Editing a minibinder against a DUF4136 domain-containing protein

The target, a DUF4136 domain-containing protein from Acidobacteriota, had this sequence: MGISRLAAIMLSSLALAVSPAFAQSPATTDDYVPITGAQRAEWVVDGTIGLRGLGVGVIADAWQTAWNTPEEWGRGWSGVGKRYVSREAYVTISNSVEAGLGAIWGEEPRYIPARRGSLRWRAAYAAKTVVLAQRRDGRLAPAWGRYAGNVVNNIVENAWLPPSATTTRDTVVRSATGLLGRLGANLLEEFWPDIKRRLHR

The starting design, a helical binder of 80 residues, had this sequence: SEELEKYKKQAEKYFKKLEKLYKKIKKKGKVSDKELDTMFILNMLLLTAVLMVDDYEDPDYDKYAKRYKKILKKTIKLLQ

Co-folded model of the target and the binder:
């Protein structure tokens, strides 16, 4: 039930990106300031060992432990530790490839919040920027560096993961989990100010 | 523009490949691991192309969006 349900959730979430035509994103294009090399390095570090990266890591580790994936690592504290270290390794690899390749053609690795527009439009924007990214001129284009980061990461991970975790099915699950994680991070970053206002009522 | 026509051509290609694949899977009654990988990759490439058509504000986006949602429903049903 787990792998099919996860894939269905991921695919249902992608439907959010297919929003009504004519929705605009003029604020993000007009106000966009291209990322610097120093900011790319910061982004890799923050996504790996920053508060946001560590928090997502705990949730992802708990999820994998609950499904006993990889099963060779078990559900005990040793398995939890192995999953966490393995996740930190592939977040670092994936983010570094994305940042490095993106530097060549100006691909934005960060989520650039819209912070305006309808709730639906902002959510759709957060979803579409999972697979699209700003270029230096602020326009959205396919996030090829991000896709390459995912591919390279899966190849490298298969070099150290136990045999039960290197199947085609496991590679798809890891990629889908990564997309869901980025979607969640984008939504949180987009709506965090709104959430804080509700908590401080 | 020339980039827009490229993305529309890509979308048509990926729609056809997915529709053909889903007919084959439906006839077999089960999804192999290789087909699962192909479904994932083609869905991602198709989504990317459709969203680029949206970004160019082309009127054909409405047709692609409807067609994509049908593909997504079929994908979800096949994975259940």
């Amino acid at each position: 039930m787990g792998i099919s349900r996860l894939a269905a959730i991921m695919l249902s979430s992608l439907a959010l990106a297919v929003s009504p035509a004519f929705a605009q994103s003029p604020a993000t294009t007009d106000d966009y300031v291209p990322i610097t090399g120093a900011q790319r390095a910061e982004w890799v570090v923050d996504g790996t060992i920053g508060l946001r990266g560590l928090g997502v890591g705990v949730i992802a580790d708990a999820w994998q432990t609950a499904w006993n994936t990889p099963e060779e690592w078990g559900r005990g504290w040793s398995g939890v530790g192995k999953r966490y270290v393995s996740r930190e390794a592939y977040v670092t690899i994936s983010n570094s490839v994305e940042a490095g390749l993106g530097a060549i053609w100006g691909e934005e690795p960060r989520y650039i919040p819209a912070r305006r527009g309808s709730l639906r439009w902002r959510a759709a924007y957060a979803a579409k920027t999972v697979v699209l990214a700003q270029r230096r001129d602020g326009r959205l284009a396919p996030a090829w560096g991000r896709y390459a980061g995912n591919v390279v990461n899966n190849i490298v991970e298969n070099a150290w993961l136990p045999p039960s975790a290197t199947t085609t099915r496991d590679t798809v699950v890891r990629s889908a989990t990564g997309l869901l994680g980025r979607l969640g991070a984008n939504l949180l970053e987009e709506f965090w100010p709104d959430i804080k206002r509700r908590l401080h009522r | 523009s020339e980039e827009l026509e490229k993305y529309k051509k890509q979308a048509e290609k990926y729609f056809k490949k997915l529709e053909k694949l889903y007919k084959k899977i439906k006839k077999k009654g089960k999804v192999s691991d290789k087909e699962l990988d192909t479904m994932f990759i083609l869905n991602m490439l198709l989504l990317t192309a459709v969203l680029m058509v949206d970004d160019y504000e082309d009127p054909d986006y409405d047709k692609y969006a409807k067609r994509y949602k049908k593909i997504l429903k079929k994908t979800i049903k096949l994975l259940q």

The site was largely hydrophobic. The binder's second and third helices lay along the target's N-terminal helix and the loop after it. The second helix also reached a target patch around K128, L132, P142 and Y147, and a target helix bearing T168 to L179. All structures and effects on binding described here came from prediction, not from laboratory tests.

Step 1. Y61->I replaced a tyrosine in the binder's third helix that lay against target S19 and A21 and hydrogen-bonded to the S19 backbone. Its predicted effect on binding, judged against the working design, was a reduction. The variant could not be placed reliably on the target. Isoleucine lacks both the ring and the hydroxyl, and either loss may have mattered.

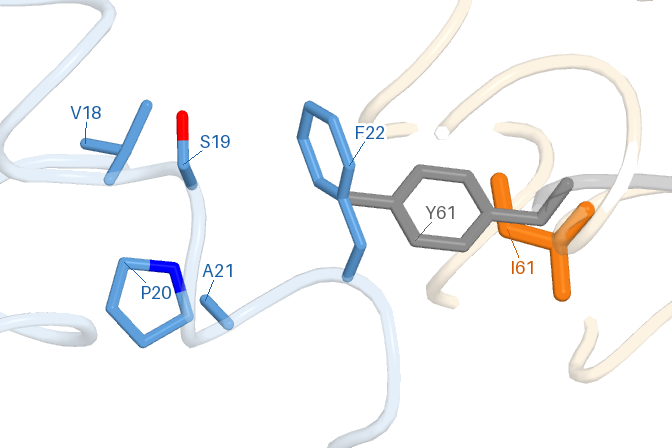
Y61->I near target V18 to F22, with the old side chain in gray, the new one in orange and target residues in blue. Throughout, dashed lines are the polar contacts of just the one model drawn; the text follows the consensus of the predictions, so the two can differ.

Step 2. Y61->M + L79->H changed the same tyrosine and a leucine near the binder's C-terminus whose backbone hydrogen-bonded to target S4. The variant's modelled affinity was lower than the working design's, and its position was uncertain. Methionine cannot supply tyrosine's hydrogen bond, though the histidine may have shared the blame.

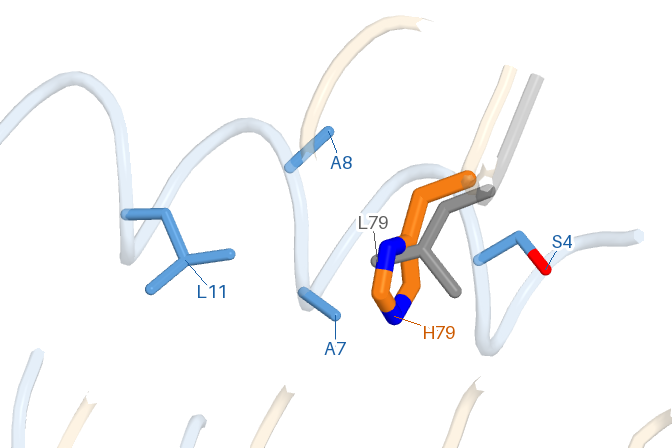
L79->H beside target S4, A7, A8 and L11.

Step 3. L36->I altered a second-helix residue that only grazed target V172. One would have expected this variant to bind about as tightly as the working design, which was kept. The isoleucine made no consistent contact, suggesting that little had depended on that light touch.

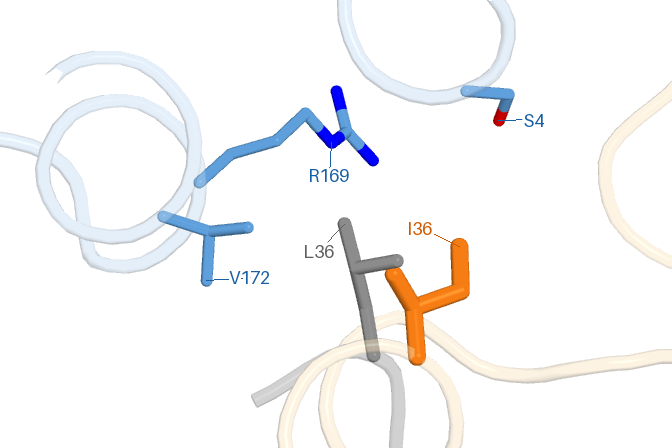
L36->I near target R169 and V172.

Step 4. Y7->V + T48->F changed binder residues in the first and second helices that both rested on target P142; T48 also hydrogen-bonded to target Y147. The pair was predicted to weaken affinity, and no dependable binding mode emerged. Valine may have been too short to reach the proline, or phenylalanine too bulky for a site suited to a small hydroxyl-bearing side chain.

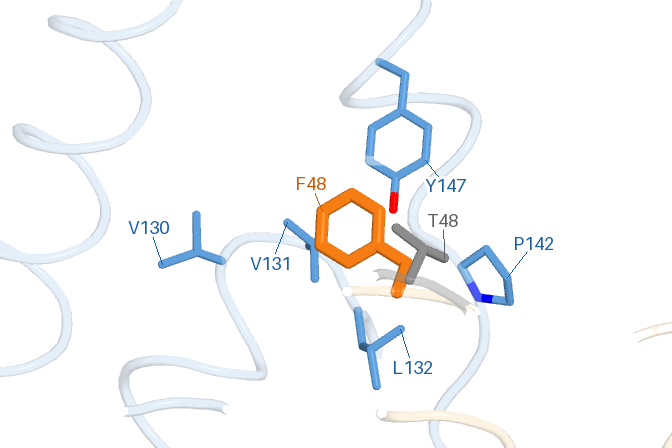
T48->F overlaid on the earlier design's pose, near target V131, L132, P142 and Y147.

Step 5. A65->M lengthened a third-helix residue that just brushed target V18. By prediction, it probably made no real difference to binding, and it was not retained. Methionine skimmed target A15, V18 and S19, while binder F40, L51 and Y68 each traded one neighbour for another. The extra length apparently found no pocket to fill.

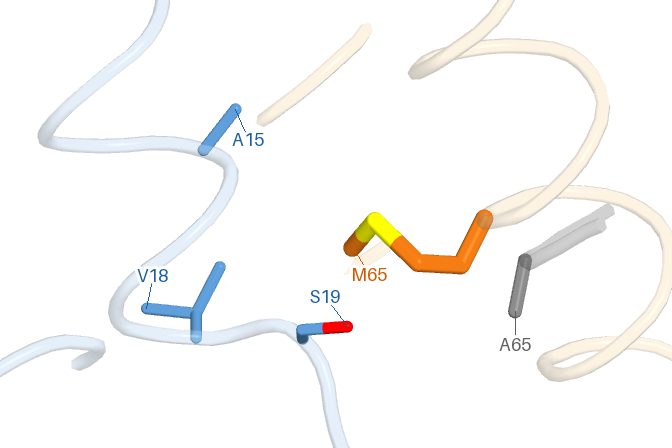
A65->M beside target A15, V18 and S19.

Step 6. F40->K replaced a second-helix ring nestled among target M10, V172, S175, A176 and L179. The computed effect on binding, relative to the working design, was a reduction, and the complex had no trustworthy arrangement. Lysine presumably gave up the ring's broad packing while bringing a charge into a mostly nonpolar hollow.

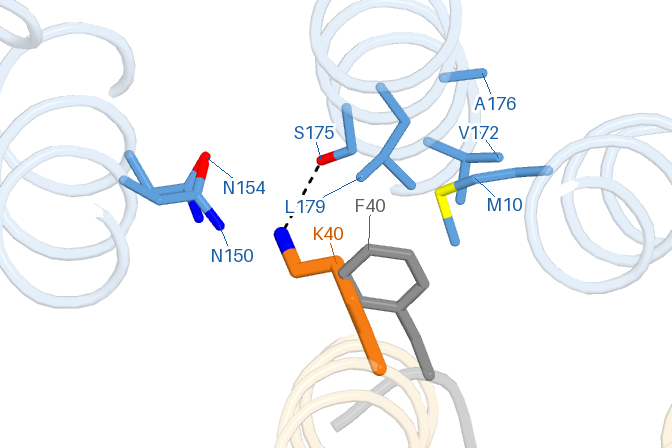
F40->K among target M10, V172, S175, A176 and L179.

Step 7. L36->F + D55->S changed second-helix residues in faint contact with target V172 and L140, respectively. The variant's predicted affinity was lower than the working design's, and its placement was doubtful. The ring may have crowded the target helix, but such slight original contacts did not explain the result, and neither edit was tested alone.

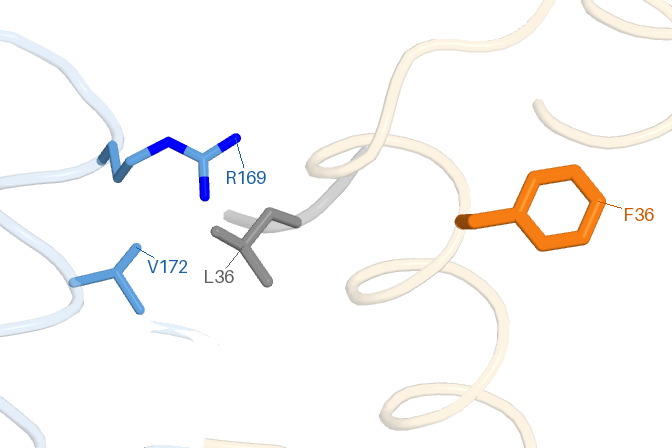
L36->F overlaid on the earlier design's pose, near target R169 and V172.

Step 8. K69->F replaced a third-helix lysine that leaned on target V18. This variant would have been expected to bind about as tightly as the working design, which stayed in place. Phenylalanine met the same valine. Binder L51 gained target V18 but lost L132, and binder L79 reached target A8. Lysine's hydrocarbon stem may already have provided all the useful packing.

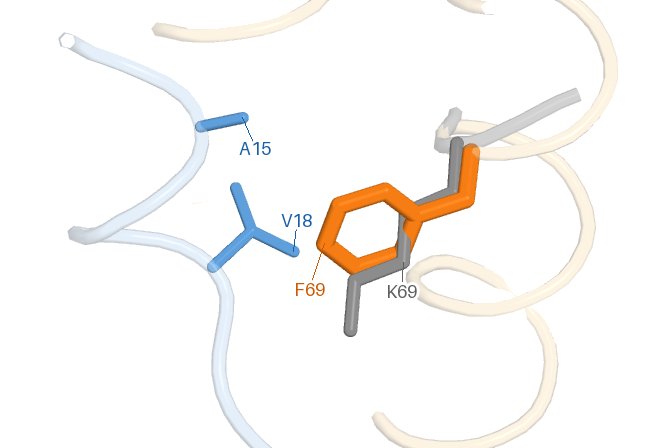
K69->F beside target A15 and V18.

Step 9. Y61->V again changed the binder tyrosine that met target S19 and A21. The edit weakened predicted affinity and left the binding mode unresolved. Like isoleucine and methionine, valine offered a nonpolar surface, whereas this loop seemed to suit a long aromatic side chain with a polar tip.

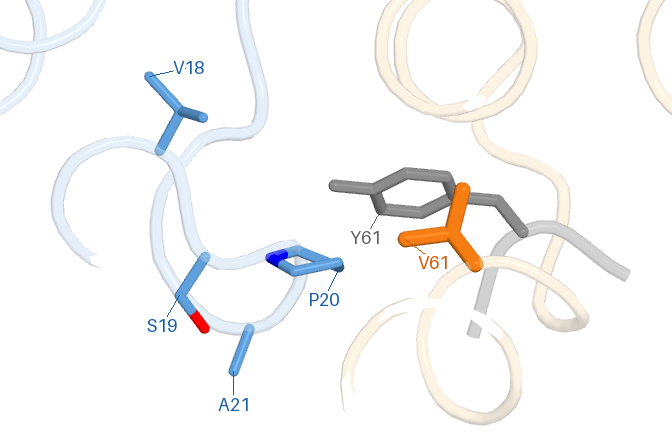
Y61->V near target V18, S19, P20 and A21.

Step 10. K69->H returned to the binder lysine resting on target V18. It probably made no difference to modelled binding and was not carried forward. Histidine touched target A15 and V18 and hydrogen-bonded to the V18 backbone. A hydrogen bond at an exposed edge may gain little, since it replaces one with water.

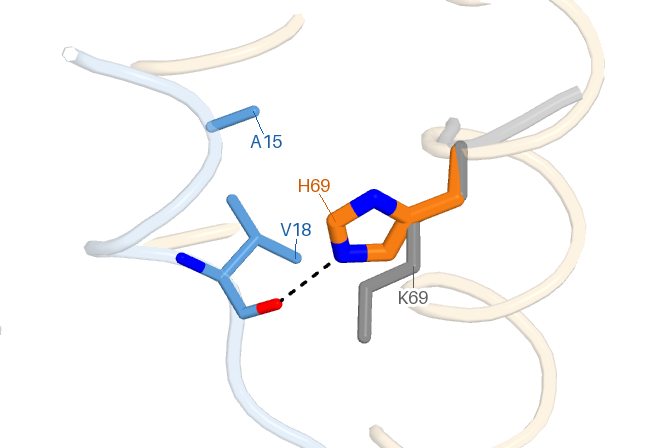
K69->H next to target A15 and V18.

Step 11. Y61->I + L79->N changed the binder's contacts with target S19 and A21 and, at the helix end, S4. The predicted effect, judged against the working design, was a reduction in binding, with no convincing fit. Y61->I had done this by itself, so little could be inferred about the asparagine.

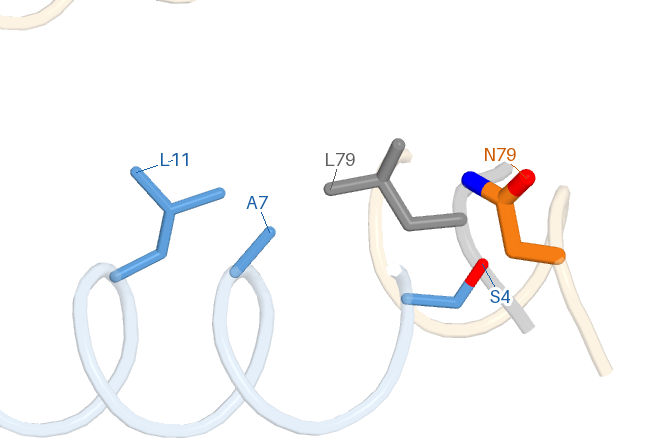
L79->N overlaid on the earlier design's pose, near target S4, A7 and L11.

Step 12. D33->E + L51->F enlarged two second-helix residues. D33 lightly touched target T168 and R169, and L51 sat against target A17, K128 and L132. Computed affinity seemed about the same, so the working design stood. Glutamate formed a salt bridge and a backbone hydrogen bond with R169, while phenylalanine added target V18 and V131 to leucine's partners. Binder K69 and I76 lost touch with target V18 and S12, respectively, which may have offset the gains.

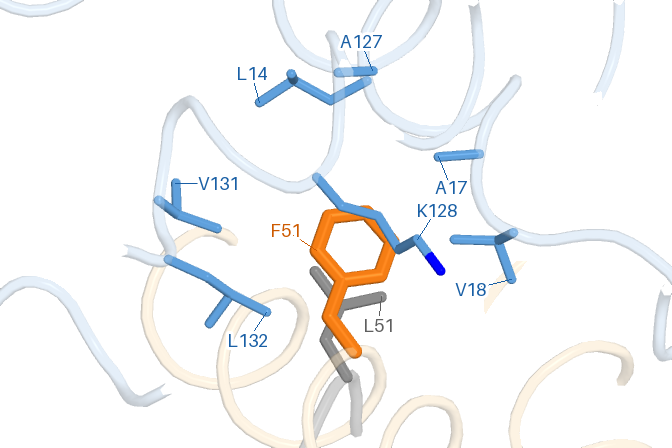
L51->F among target A17, V18, K128, V131 and L132.

Step 13. L51->I + I76->T changed the binder leucine between target A17, K128 and L132, and a third-helix isoleucine on target A8, L11 and S12. The variant would have been expected to bind more weakly than the working design, and it could not be positioned with confidence. Branching near the backbone may have fitted poorly at 51, or the smaller, polar threonine may have given up hydrophobic packing at 76.

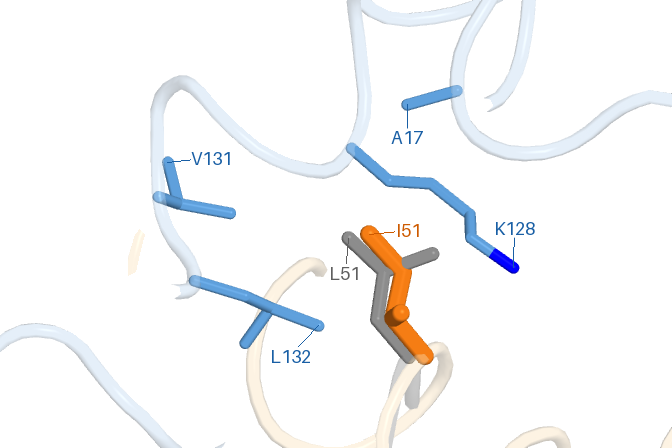
L51->I among target A17, K128, V131 and L132.

Step 14. D37->K reversed the charge of a second-helix residue that lay against target T168. The edit greatly improved predicted affinity, and the variant became the working design. Lysine kept T168 and also reached target V172, while binder L79 gained target A8 and binder L51, L72 and I76 shed some contacts. Its long stem may have suited this surface better than a short carboxylate, but the contacts did not explain so large a gain.

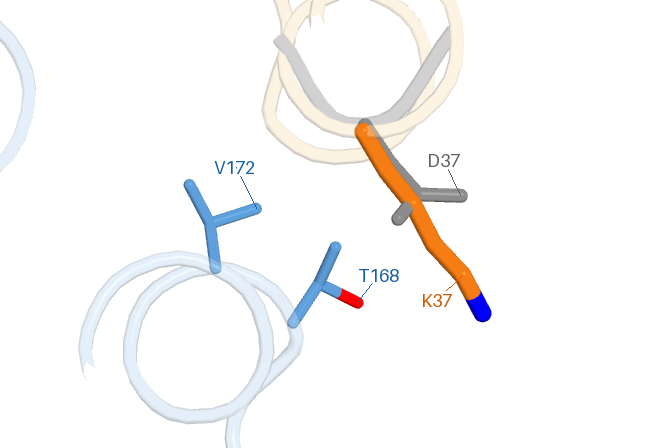
D37->K beside target T168 and V172.

Step 15. E35->D + D55->V, made with K37 in place, changed two acidic residues in the second helix. E35 had no regular target partner, and D55 grazed target L140. The pair was predicted to improve binding greatly, and both edits entered the working design. D35 remained out of steady contact, but V55 settled against target F22. Binder D54 gained target A21 and a hydrogen bond to the F22 backbone, while binder Y61 lost its bond to target S19. A nonpolar partner for F22 plausibly helped secure the loop, although the valine was never tested alone.

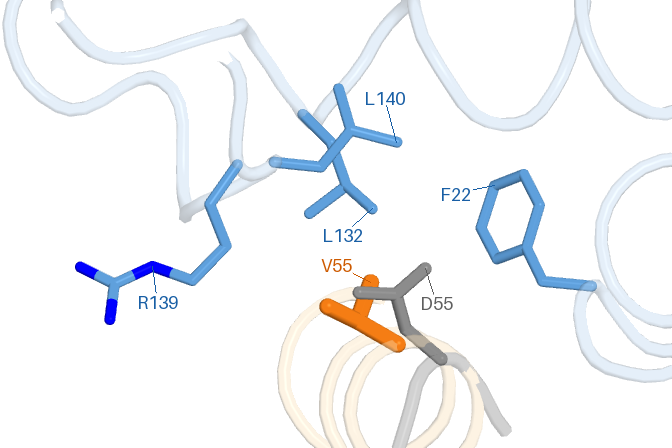
D55->V near target F22, L132, R139 and L140.

Step 16. L51->K + Y61->T changed a binder leucine now surrounded by target A17, V18, K128 and L132, and the tyrosine that now lay on target V18 and A21 and hydrogen-bonded to the V18 backbone. The predicted effect, judged against the working design, was a large reduction in binding, and no reliable complex emerged. Lysine likely brought a charge into a hydrophobic cluster beside the like-charged K128, and threonine's hydroxyl probably fell short of the backbone. Their shares could not be separated.

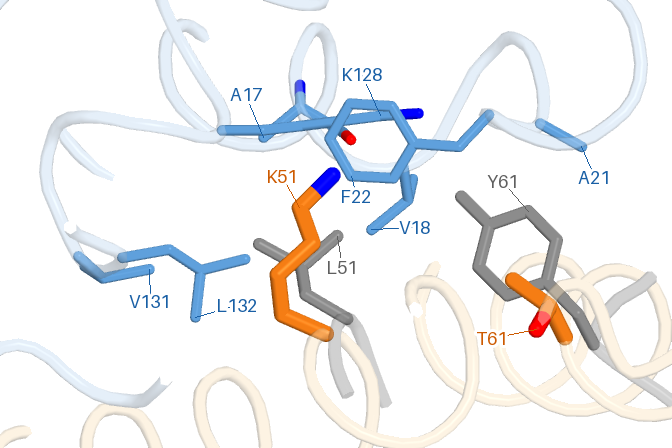
L51->K + Y61->T overlaid on the earlier design's pose, near target A17, V18, A21, K128 and L132.

The best design overall carried E35->D + D37->K + D55->V. It had a confidently modelled interface and was predicted to bind far better than the start. Its sequence was: SEELEKYKKQAEKYFKKLEKLYKKIKKKGKVSDKDLKTMFILNMLLLTAVLMVDVYEDPDYDKYAKRYKKILKKTIKLLQ

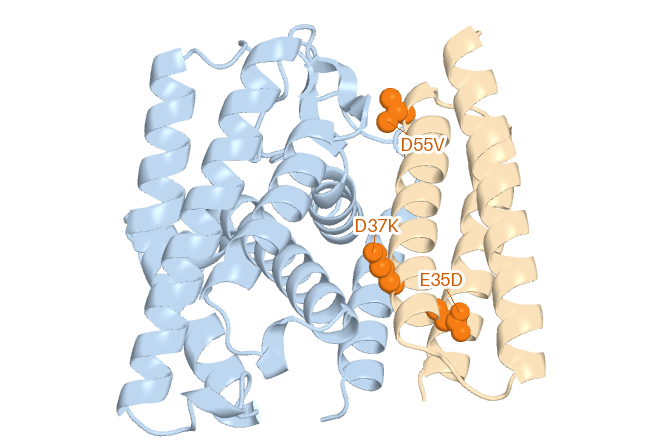
The whole final complex, with the target in pale blue, the binder in pale orange and side chains that differ from the start as orange spheres.

For this target, the predictions favored a hydrophobic binder face, with F40 against target V172, A176 and L179, M44 and L47 on target L14, and L51 and M52 around target L132. Binder Y7 and T48 met target P142, while L72 and I76 followed the target's N-terminal helix. Polar support came from binder T48 to target Y147, binder D54 to target K128 and the F22 backbone, and binder D33 to target R169. The predictions also favored tyrosine at binder position 61, lysine over aspartate at 37 and, with the caveat of a paired edit, valine at 55 against target F22.

The changes to avoid were a positive charge at binder position 40 and aliphatic replacements for Y61. Paired edits also cast doubt on lysine or isoleucine at 51, and on valine at 7, phenylalanine at 36 or 48, serine at 55 and threonine at 76. The substitutions tried at 65 and 69 brought no predicted benefit.